# Nanobody design against UPF0102 protein E1294_51640

The target is UPF0102 protein E1294_51640 from Nonomuraea.

Target sequence: MPANKRLDLGRQGEQLAVTYLEAQGMKVIERNWRCRHGEIDVIAEEGPSLIVVEVKTRSATSHGTALEGVSRAKLARLHMLAAKWLATQQRTFDTVRVDVIALERFAGDFALRHIRGAI

Starting nanobody (VHH), numbered sequentially along the chain: DVQLVESGGGLVQAGGSLRLSCAASGFTFSNYGMYWGRQAPGKGREWVSGIDWDGSLRAYASSVKGRFTISRDNAKNTLYLQMNNLKPEDTALYYCARQRDDGVFGGPAYWGQGTQVTVSS

Co-folded model of the target and the binder:
């Protein structure tokens, strides 16, 4: 079933990010997980590691790059949210890592960068 | 059975162009997103470009954006990669792959055998 034809920019970016993560061999566990403290865009597994993924999407006509919207405070918040998600699970992981996938749209196309271990 | 057969690879000088094709069969091609990956000797697999089921969303690794163009022809069940301004670092085995079904984690991944692209300086 075609799922992404009429999605807004952020949802288009998330769809592409999930496809990319799976192509890298990661297992996507959950998307758009929410709790009262915030939201995680994508939760994935790479071997023994839990990967919390922030997806930032923007058009070429916006100020700055997609990465400029990911602060140290946001990254710290994502680590806290990862701990809260783990508290709902019955499994463990050796490490927790926060990654950023930046998508920038130019004339209908996206350029994708993957920042492993953003701090 | 799902089959993906790549073609169009070869030896080309830096600055040159190649057009890769991926013939798909055994599934409803127009229902699935597709992507190109590559693997250079001694390196892991690298995602290159992806395209959604109707071709309206396309994405590229930043290292190839502006040089490579992904496209599809759903009437011919064929995925394409136009590669321009090739560089020696683009040397790799290129394979096409079908996006996995939504919600099926650990399900089979489908990709072809690949077509070799070698870029000489």
């Amino acid at each position: 079933m075609p799922a992404n034809k009429r999605l807004d920019l952020g949802r288009q970016g998330e769809q592409l990010a999930v496809t990319y993560l799976e192509a890298q061999g990661m297992k996507v566990i959950e998307r758009n997980w929410r709790c009262r403290h915030g939201e995680i865009d994508v939760i994935a597994e790479e071997g023994p590691s839990l990967i919390v993924v922030e997806v930032k999407t923007r058009s070429a006509t916006s100020h700055g790059t997609a990465l400029e919207g990911v602060s140290r405070a946001k990254l710290a918040r994502l680590h806290m949210l990862a701990a809260k998600w783990l508290a709902t699970q019955q499994r463990t992981f050796d490490t927790v890592r926060v990654d950023v996938i930046a998508l920038e749209r130019f004339a209908g196309d996206f350029a994708l960068r993957h920042i492993r271990g953003a701090i | 059975d799902v089959q993906l057969v790549e073609s169009g690879g070869g030896l080309v000088q830096a600055g040159g162009s190649l057009r890769l094709s991926c013939a798909a069969s055994g599934f409803t091609f127009s229902n699935y997103g597709m992507y190109w990956g590559r693997q250079a000797p001694g390196k892991g697999r690298e995602w290159v470009s992806g395209i959604d089921w109707d071709g309206s969303l396309r994405a590229y690794a930043s290292s190839v954006k502006g040089r490579f163009t992904i496209s599809r022809d759903n009437a011919k069940n064929t995925l394409y990669l136009q590669m321009n301004n090739l560089k020696p670092e683009d040397t790799a085995l290129y394979y096409c792959a079908r996006q996995r079904d939504d919600g099926v984690f650990g399900g089979p991944a489908y990709w072809g055998q690949g077509t070799q692209v070698t870029v000489s300086s």

All structures and outcomes described here are computed predictions, and none comes from an experiment.

## 1. R100L/F105W

The double replacement R100L/F105W is predicted to diminish binding relative to the starting design. In the original CDR3, Arg100 only grazes the target's Glu22, while Phe105 rests against target strand residues Lys27, Val28 and Ile29. The mutant cannot be placed reliably on the target, so its contacts are unknown and neither replacement can be singled out. The starting design is kept.

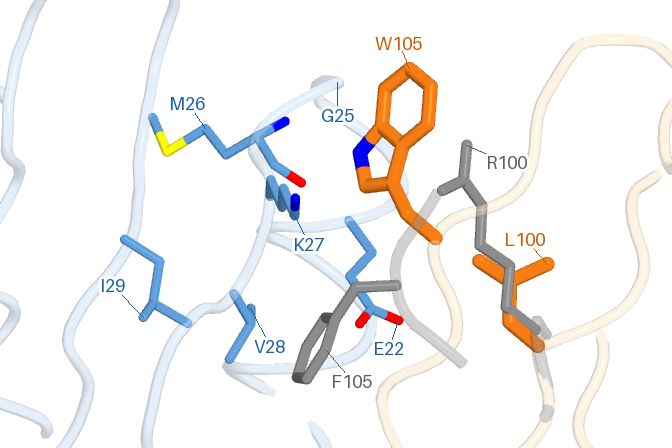
R100L/F105W laid onto the earlier pose near target Glu22, Lys27, Val28 and Ile29, with old side chains in gray, new ones in orange and target residues in blue. Here and below, any dashes link polar atoms that lie close in one sampled model; some don't hold up in repeat predictions, and the text doesn't count them.

## 2. D54Q

D54Q leaves predicted binding about the same. Asp54 in CDR2 forms a salt bridge with the target's Lys5, whereas the neutral glutamine finds no lasting partner. The bridge appears to contribute little, as is common for charge pairs that water can reach. The replacement is not adopted.

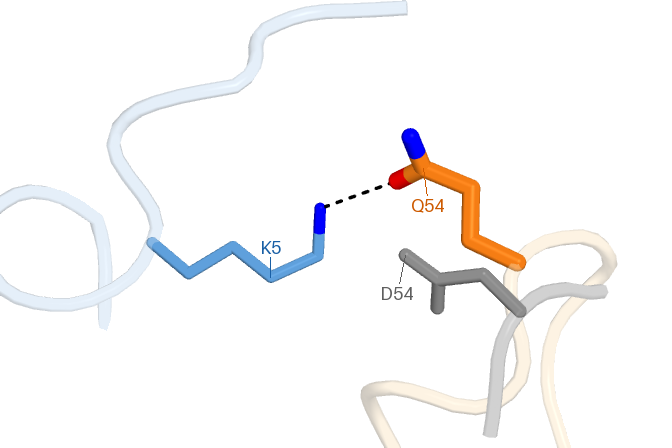
D54Q beside target Lys5.

## 3. W53Q

W53Q is predicted to be harmless but no improvement, so the starting design stays. Trp53 in CDR2 leans on Pro2 near the target's N-terminus, and glutamine makes no persistent contact in its place. Since so large a ring can be removed with little effect, this packing is probably peripheral.

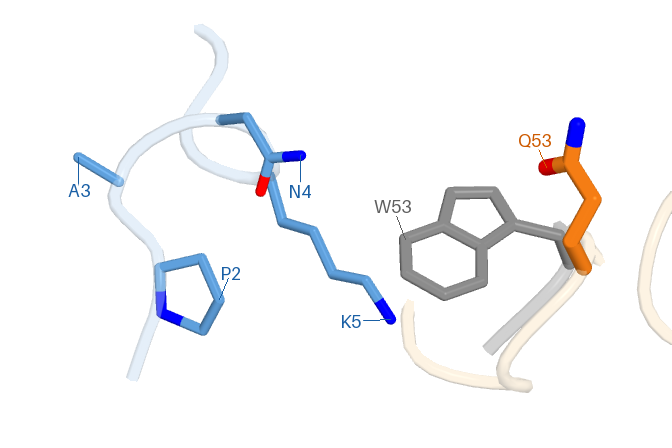
W53Q with target Pro2, Ala3, Asn4 and Lys5.

## 4. W53D/R58K

The CDR2 mutant W53D/R58K underperforms in silico and is dropped. Before the change, the binder's Trp53 touches target Pro2, and its Arg58 lies against target Asp109, forming a salt bridge there and a backbone hydrogen bond with target Phe110. The mutant has no dependable pose. Lysine keeps the charge but lacks arginine's broad guanidinium group, which may matter, although the new acid at position 53 could also be responsible.

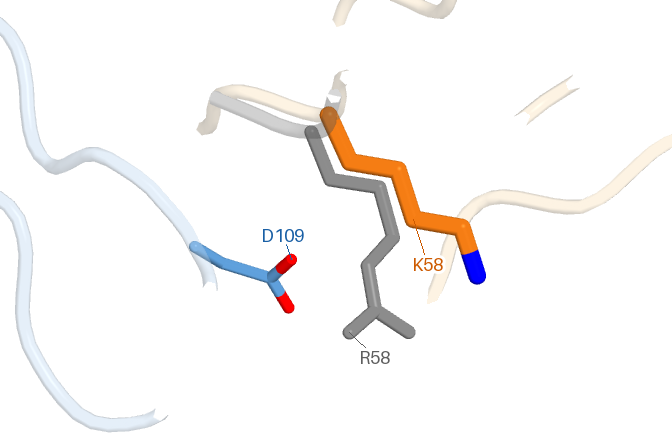
The R58K replacement next to target Asp109.

## 5. L57E/R58I

L57E/R58I is predicted to be very harmful, leaving the starting design as the best design so far. In CDR2, Leu57 normally sits against the target's Gln12, and Arg58 pairs with the target's Asp109. No convincing complex emerges for the mutant. Adding a negative charge and removing a positive one near a target aspartate is plausibly unfavorable, but the two effects cannot be separated.

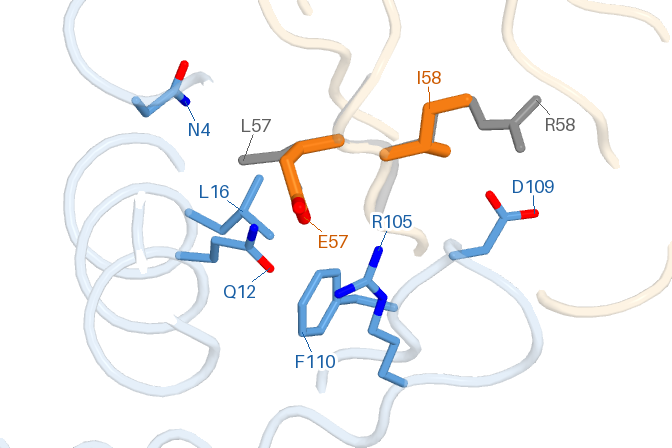
L57E/R58I superimposed on the earlier pose, with target residues including Gln12, Leu16, Asp109 and Phe110.

## 6. F105G/P108L

F105G/P108L is predicted to boost binding greatly and becomes the best design so far. In CDR3, Gly105 gives up the phenyl ring's packing and only brushes target Lys27 and Val28. Position 108 has no stable contact as either proline or leucine.

The gains lie elsewhere. The binder's Arg100 forms a salt bridge with target Glu22, its Trp47 hydrogen-bonds to target Thr19, and its Leu57 reaches target Leu9, although its Ala59 leaves target Leu16. Adding glycine and removing proline both free the backbone, which may let the loop settle better. This mutant alone does not show which replacement matters.

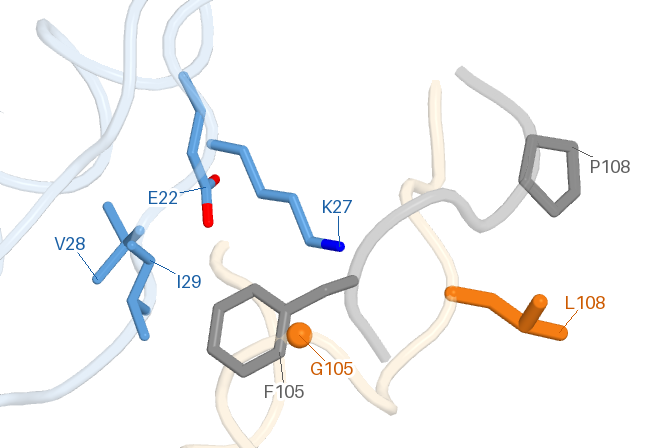
F105G/P108L with target Glu22, Lys27, Val28 and Ile29.

## 7. S56D/R100S

Against the best design so far, S56D/R100S underperforms in silico and is set aside. Ser56 in CDR2 skims target Gln12, a contact that aspartate does not maintain. In CDR3, Ser100 still hydrogen-bonds to target Glu22 but lacks arginine's salt bridge and packing. The binder's Leu57 also loses target Leu9. The missing charge pair is a reasonable explanation, though Asp56 may contribute.

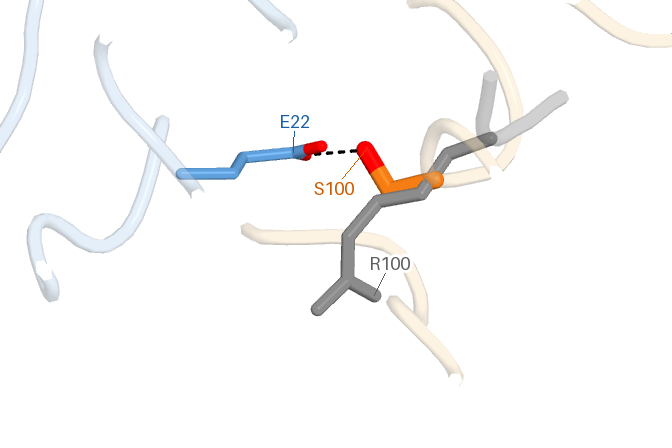
The R100S replacement beside target Glu22.

## 8. Y35M

Y35M is predicted to diminish binding sharply and is not kept. Tyr35 in CDR1 covers Thr19 and Ala23, one turn apart on a target helix, while methionine reaches only Ala23. The binder also loses the Trp47 hydrogen bond to target Thr19 and some packing by Leu57 and Arg100. New contacts from its Trp53 and Ser62 do not compensate. The rigid ring seems to help seat its neighbors against the helix.

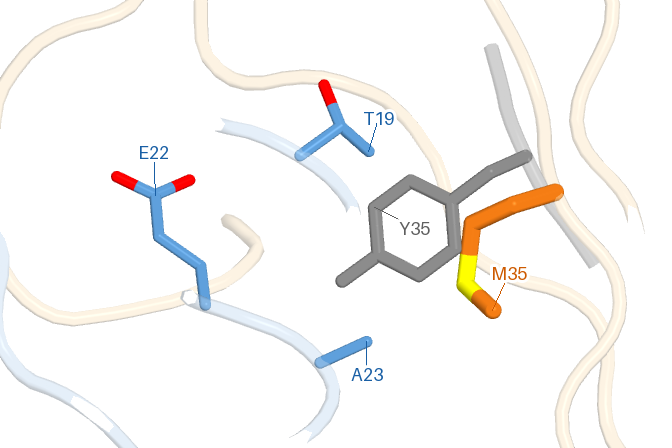
Y35M facing target Thr19, Glu22 and Ala23.

## 9. Q99I

Q99I underperforms by a wide margin in silico, so glutamine stays. Gln99 in CDR3 hydrogen-bonds to target Asn4 and rests on target Thr19. Isoleucine preserves the packing, but its side chain cannot form the bond. The binder shifts: its Ala59 regains target Leu16, while its Tyr35 loses target Thr19 and its Trp47 loses hydrogen bonds to target Thr19 and Gln24. A branched, nonpolar residue here probably disturbs the fit along the helix.

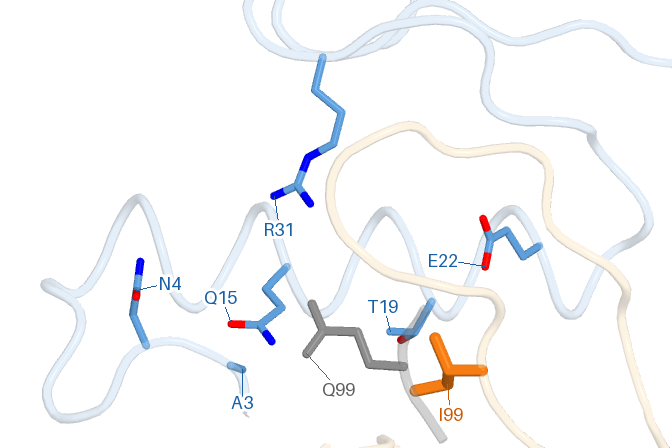
Q99I among target residues including Asn4, Gln15, Thr19 and Glu22.

## 10. L57V

L57V is predicted to be helpful and joins F105G/P108L in the best design so far. Leu57 in CDR2 contacts target Leu9, Gln12, Leu16 and Phe110, and valine keeps all of these except Leu9. No new contact explains the gain. Valine may simply fit this mostly hydrophobic patch more comfortably, or favor the extended backbone that the following residues use to pair with the target.

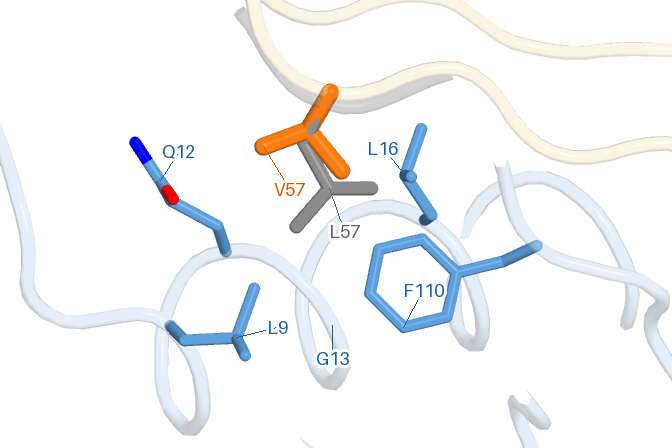
L57V with target Leu9, Gln12, Gly13, Leu16 and Phe110.

## 11. G105F

Restoring the original phenylalanine with G105F is predicted to be very harmful. In the best design so far, Gly105 in CDR3 makes a main-chain hydrogen bond with the backbone of target Val28. Phenylalanine touches Val28 but loses that bond, suggesting that the ring holds the loop away from the strand. Because the binder's Leu108 is unchanged, this mutant shows that Gly105 matters in its own right, and it is retained.

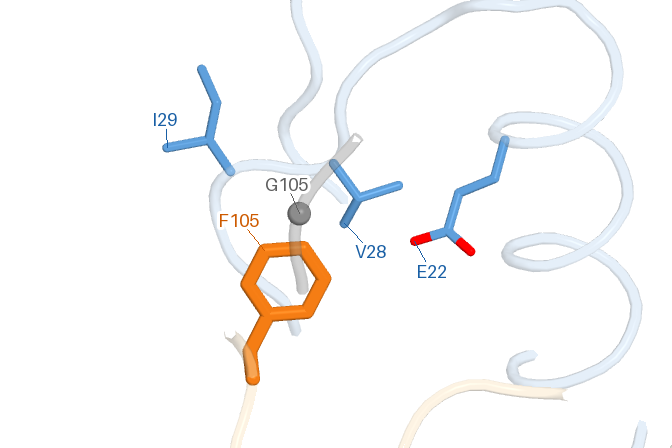
G105F near target Glu22, Val28 and Ile29, with the old binder laid onto the new pose.

## 12. V104P/G105F

V104P/G105F strongly underperforms in silico and is discarded. Val104 in CDR3 ordinarily nestles against target Val28 and Ile29, next to the backbone bond made by Gly105. In the mutant, neither position holds on to the target. Proline may bend the loop away, but G105F is already very costly alone, so the proline's share is uncertain.

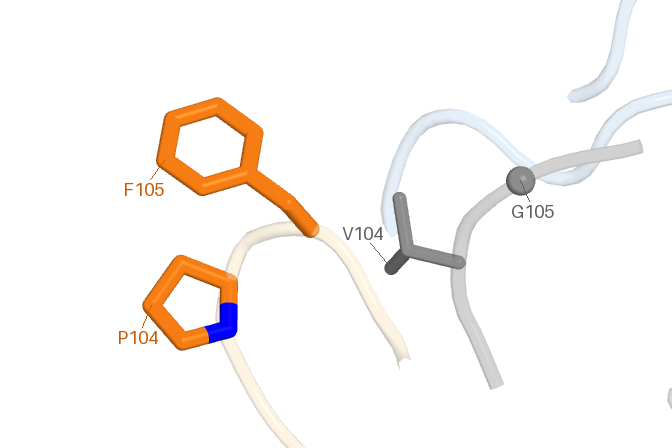
V104P/G105F with the old binder laid onto the new pose and no target residue near enough to draw.

## 13. R58N

R58N is predicted to diminish binding substantially, and arginine is kept. Asn58 in CDR2 preserves the backbone bond with target Phe110, but offers target Asp109 only a hydrogen bond in place of packing and a salt bridge. Elsewhere, the binder's Lys65 loses target Phe106 and its Gln99 gains a bond to target Gln15. A short, neutral side chain appears to be a poor substitute for a long, positive one here.

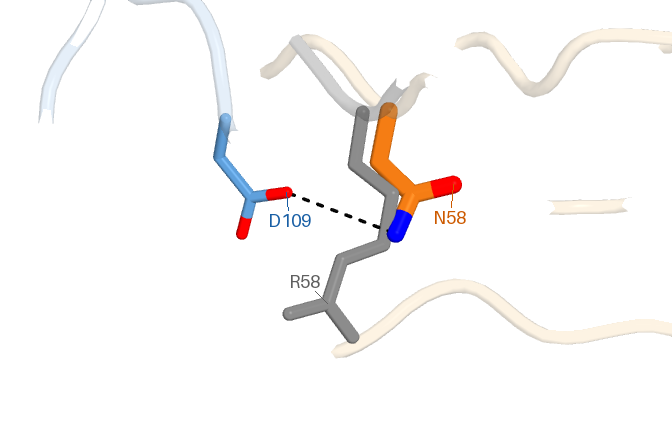
R58N opposite target Asp109.

## 14. R58Y

The R58Y mutant underperforms severely in silico and is not carried forward. Its placement on the target is too uncertain to give contacts. Tyrosine is large but uncharged, so it cannot reproduce the salt bridge from the binder's Arg58 to target Asp109. Together with R58N, this suggests that neither bulk nor hydrogen bonding makes up for the charge pair.

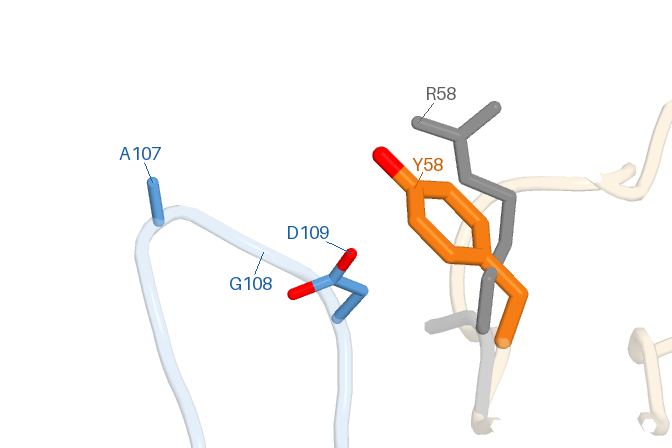
R58Y with target Ala107, Gly108 and Asp109.

## 15. D102Y

D102Y is predicted to be highly harmful, so Asp102 remains. This CDR3 aspartate is linked to target Arg31 by a backbone hydrogen bond. Tyrosine instead lies against target Leu7, Arg11, Glu14 and Gln15, and the binder's Gln99 and Arg100 also gain contacts with Gln15. However, the backbone bond between binder Gly105 and target Val28 disappears. The ring seems to draw the loop toward the helix, where extra packing does not repay the loss at the strand.

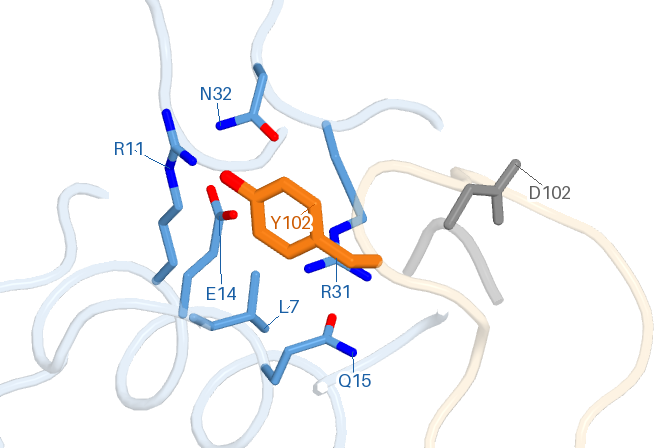
D102Y near target Leu7, Arg11, Glu14, Gln15 and Arg31, with the old binder superimposed on the new pose.

## 16. D52N

D52N outperforms the best design so far in silico and is carried forward. Asp52 in CDR2 hydrogen-bonds to target Gln12, whereas asparagine makes only glancing contact with target Gln12 and Leu16. These contacts do not account for the improvement. One possibility is that a neutral amide is easier than a charged carboxylate to shield from water at the interface.

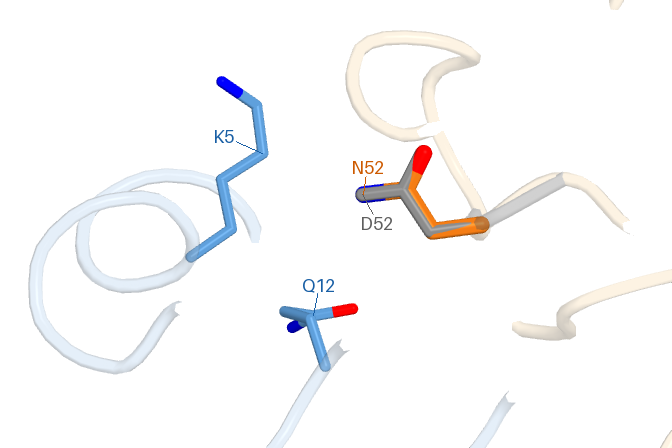
D52N with target Lys5 and Gln12.

## 17. Y35E

Y35E is predicted to diminish binding greatly and is rejected. At this stage, Tyr35 in CDR1 hydrogen-bonds to target Glu22 as well as covering target Thr19 and Ala23. Glutamate keeps only Thr19, and the pose moves. The binder's Trp47 loses target Thr19 and its Arg45 loses a bond to the backbone of target Ala23, while its Ala59 picks up target Leu16. As with methionine, the missing ring is a likely cause, perhaps compounded by repulsion from target Glu22.

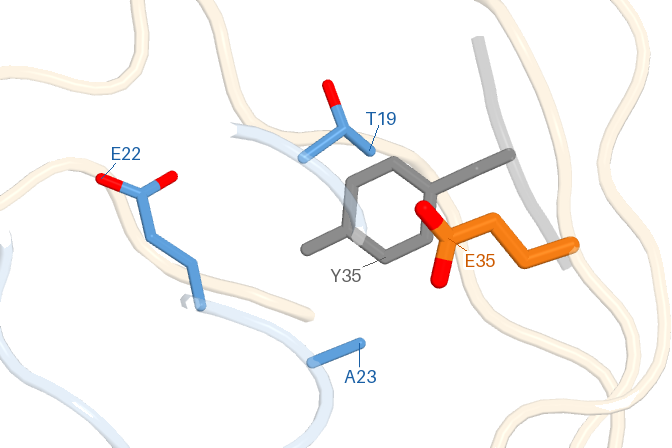
Y35E alongside target Thr19, Glu22 and Ala23.

## 18. G103Y

G103Y underperforms in silico and is not adopted. Gly103 in CDR3 lies lightly against target Val18, Val28 and Arg31, and tyrosine establishes no firm contact there. Hydrogen bonds from the binder's Tyr35, Arg45 and Asp102 to the target's Glu22, Ala23 and Arg31, respectively, are lost. The loop probably needs glycine's small size or flexibility at this point.

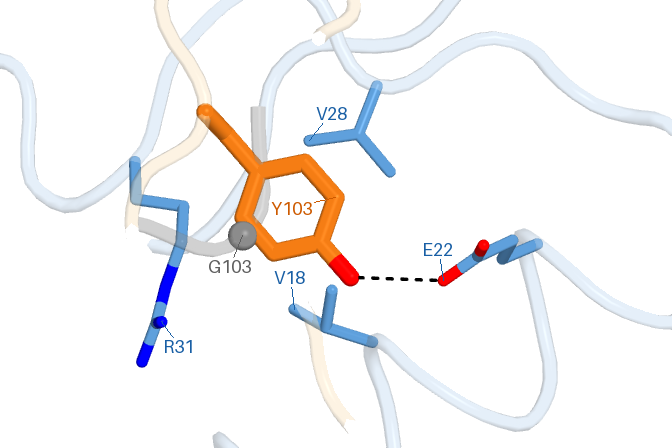
G103Y near target Val18, Glu22, Val28 and Arg31, with the old binder laid onto the new pose.

## Final design

The best design overall is mutant 16, which carries D52N/L57V/F105G/P108L. It far outperforms the starting nanobody in silico, and its interface is predicted with confidence.

Final sequence: DVQLVESGGGLVQAGGSLRLSCAASGFTFSNYGMYWGRQAPGKGREWVSGINWDGSVRAYASSVKGRFTISRDNAKNTLYLQMNNLKPEDTALYYCARQRDDGVGGGLAYWGQGTQVTVSS

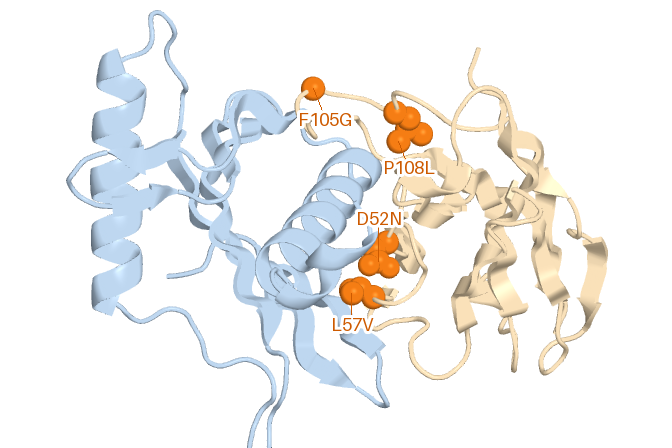
The whole final complex, with the target in pale blue, the binder in pale orange and side chains that differ from the start as orange spheres.

## What this target wants from a binder

The predictions favor a binder that engages three areas. On the target helix around Thr19, Glu22 and Ala23, they favor aromatic packing from the binder's Tyr35 and framework Trp47, with its Arg100 supplying a positive partner for Glu22. The binder's Leu108 also touches Glu22 in the final model, although its contribution is never isolated.

Along the target strand from Asp109 to Leu112, the binder's Arg58 and Tyr60 pair with the backbone, and arginine is the preferred partner for Asp109. Nearby, a compact hydrophobic valine is favored at binder position 57, where it contacts target Leu9 and Phe110 in the final model. Neutral asparagine is preferred to aspartate at binder position 52.

At target Val28 and Arg31, the predictions favor a CDR3 that can bring its backbone close, with glycine at 103 and 105, Val104 for packing and Asp102 for a hydrogen bond.

The changes to avoid in the binder are aromatic residues at 102, 103 or 105, loss of the ring at 35, neutral residues at 58, and isoleucine in place of Gln99. Positions 53 and 54 each tolerate glutamine. Overall, predicted binding benefits more from close backbone fit and well-placed charges than from larger side chains.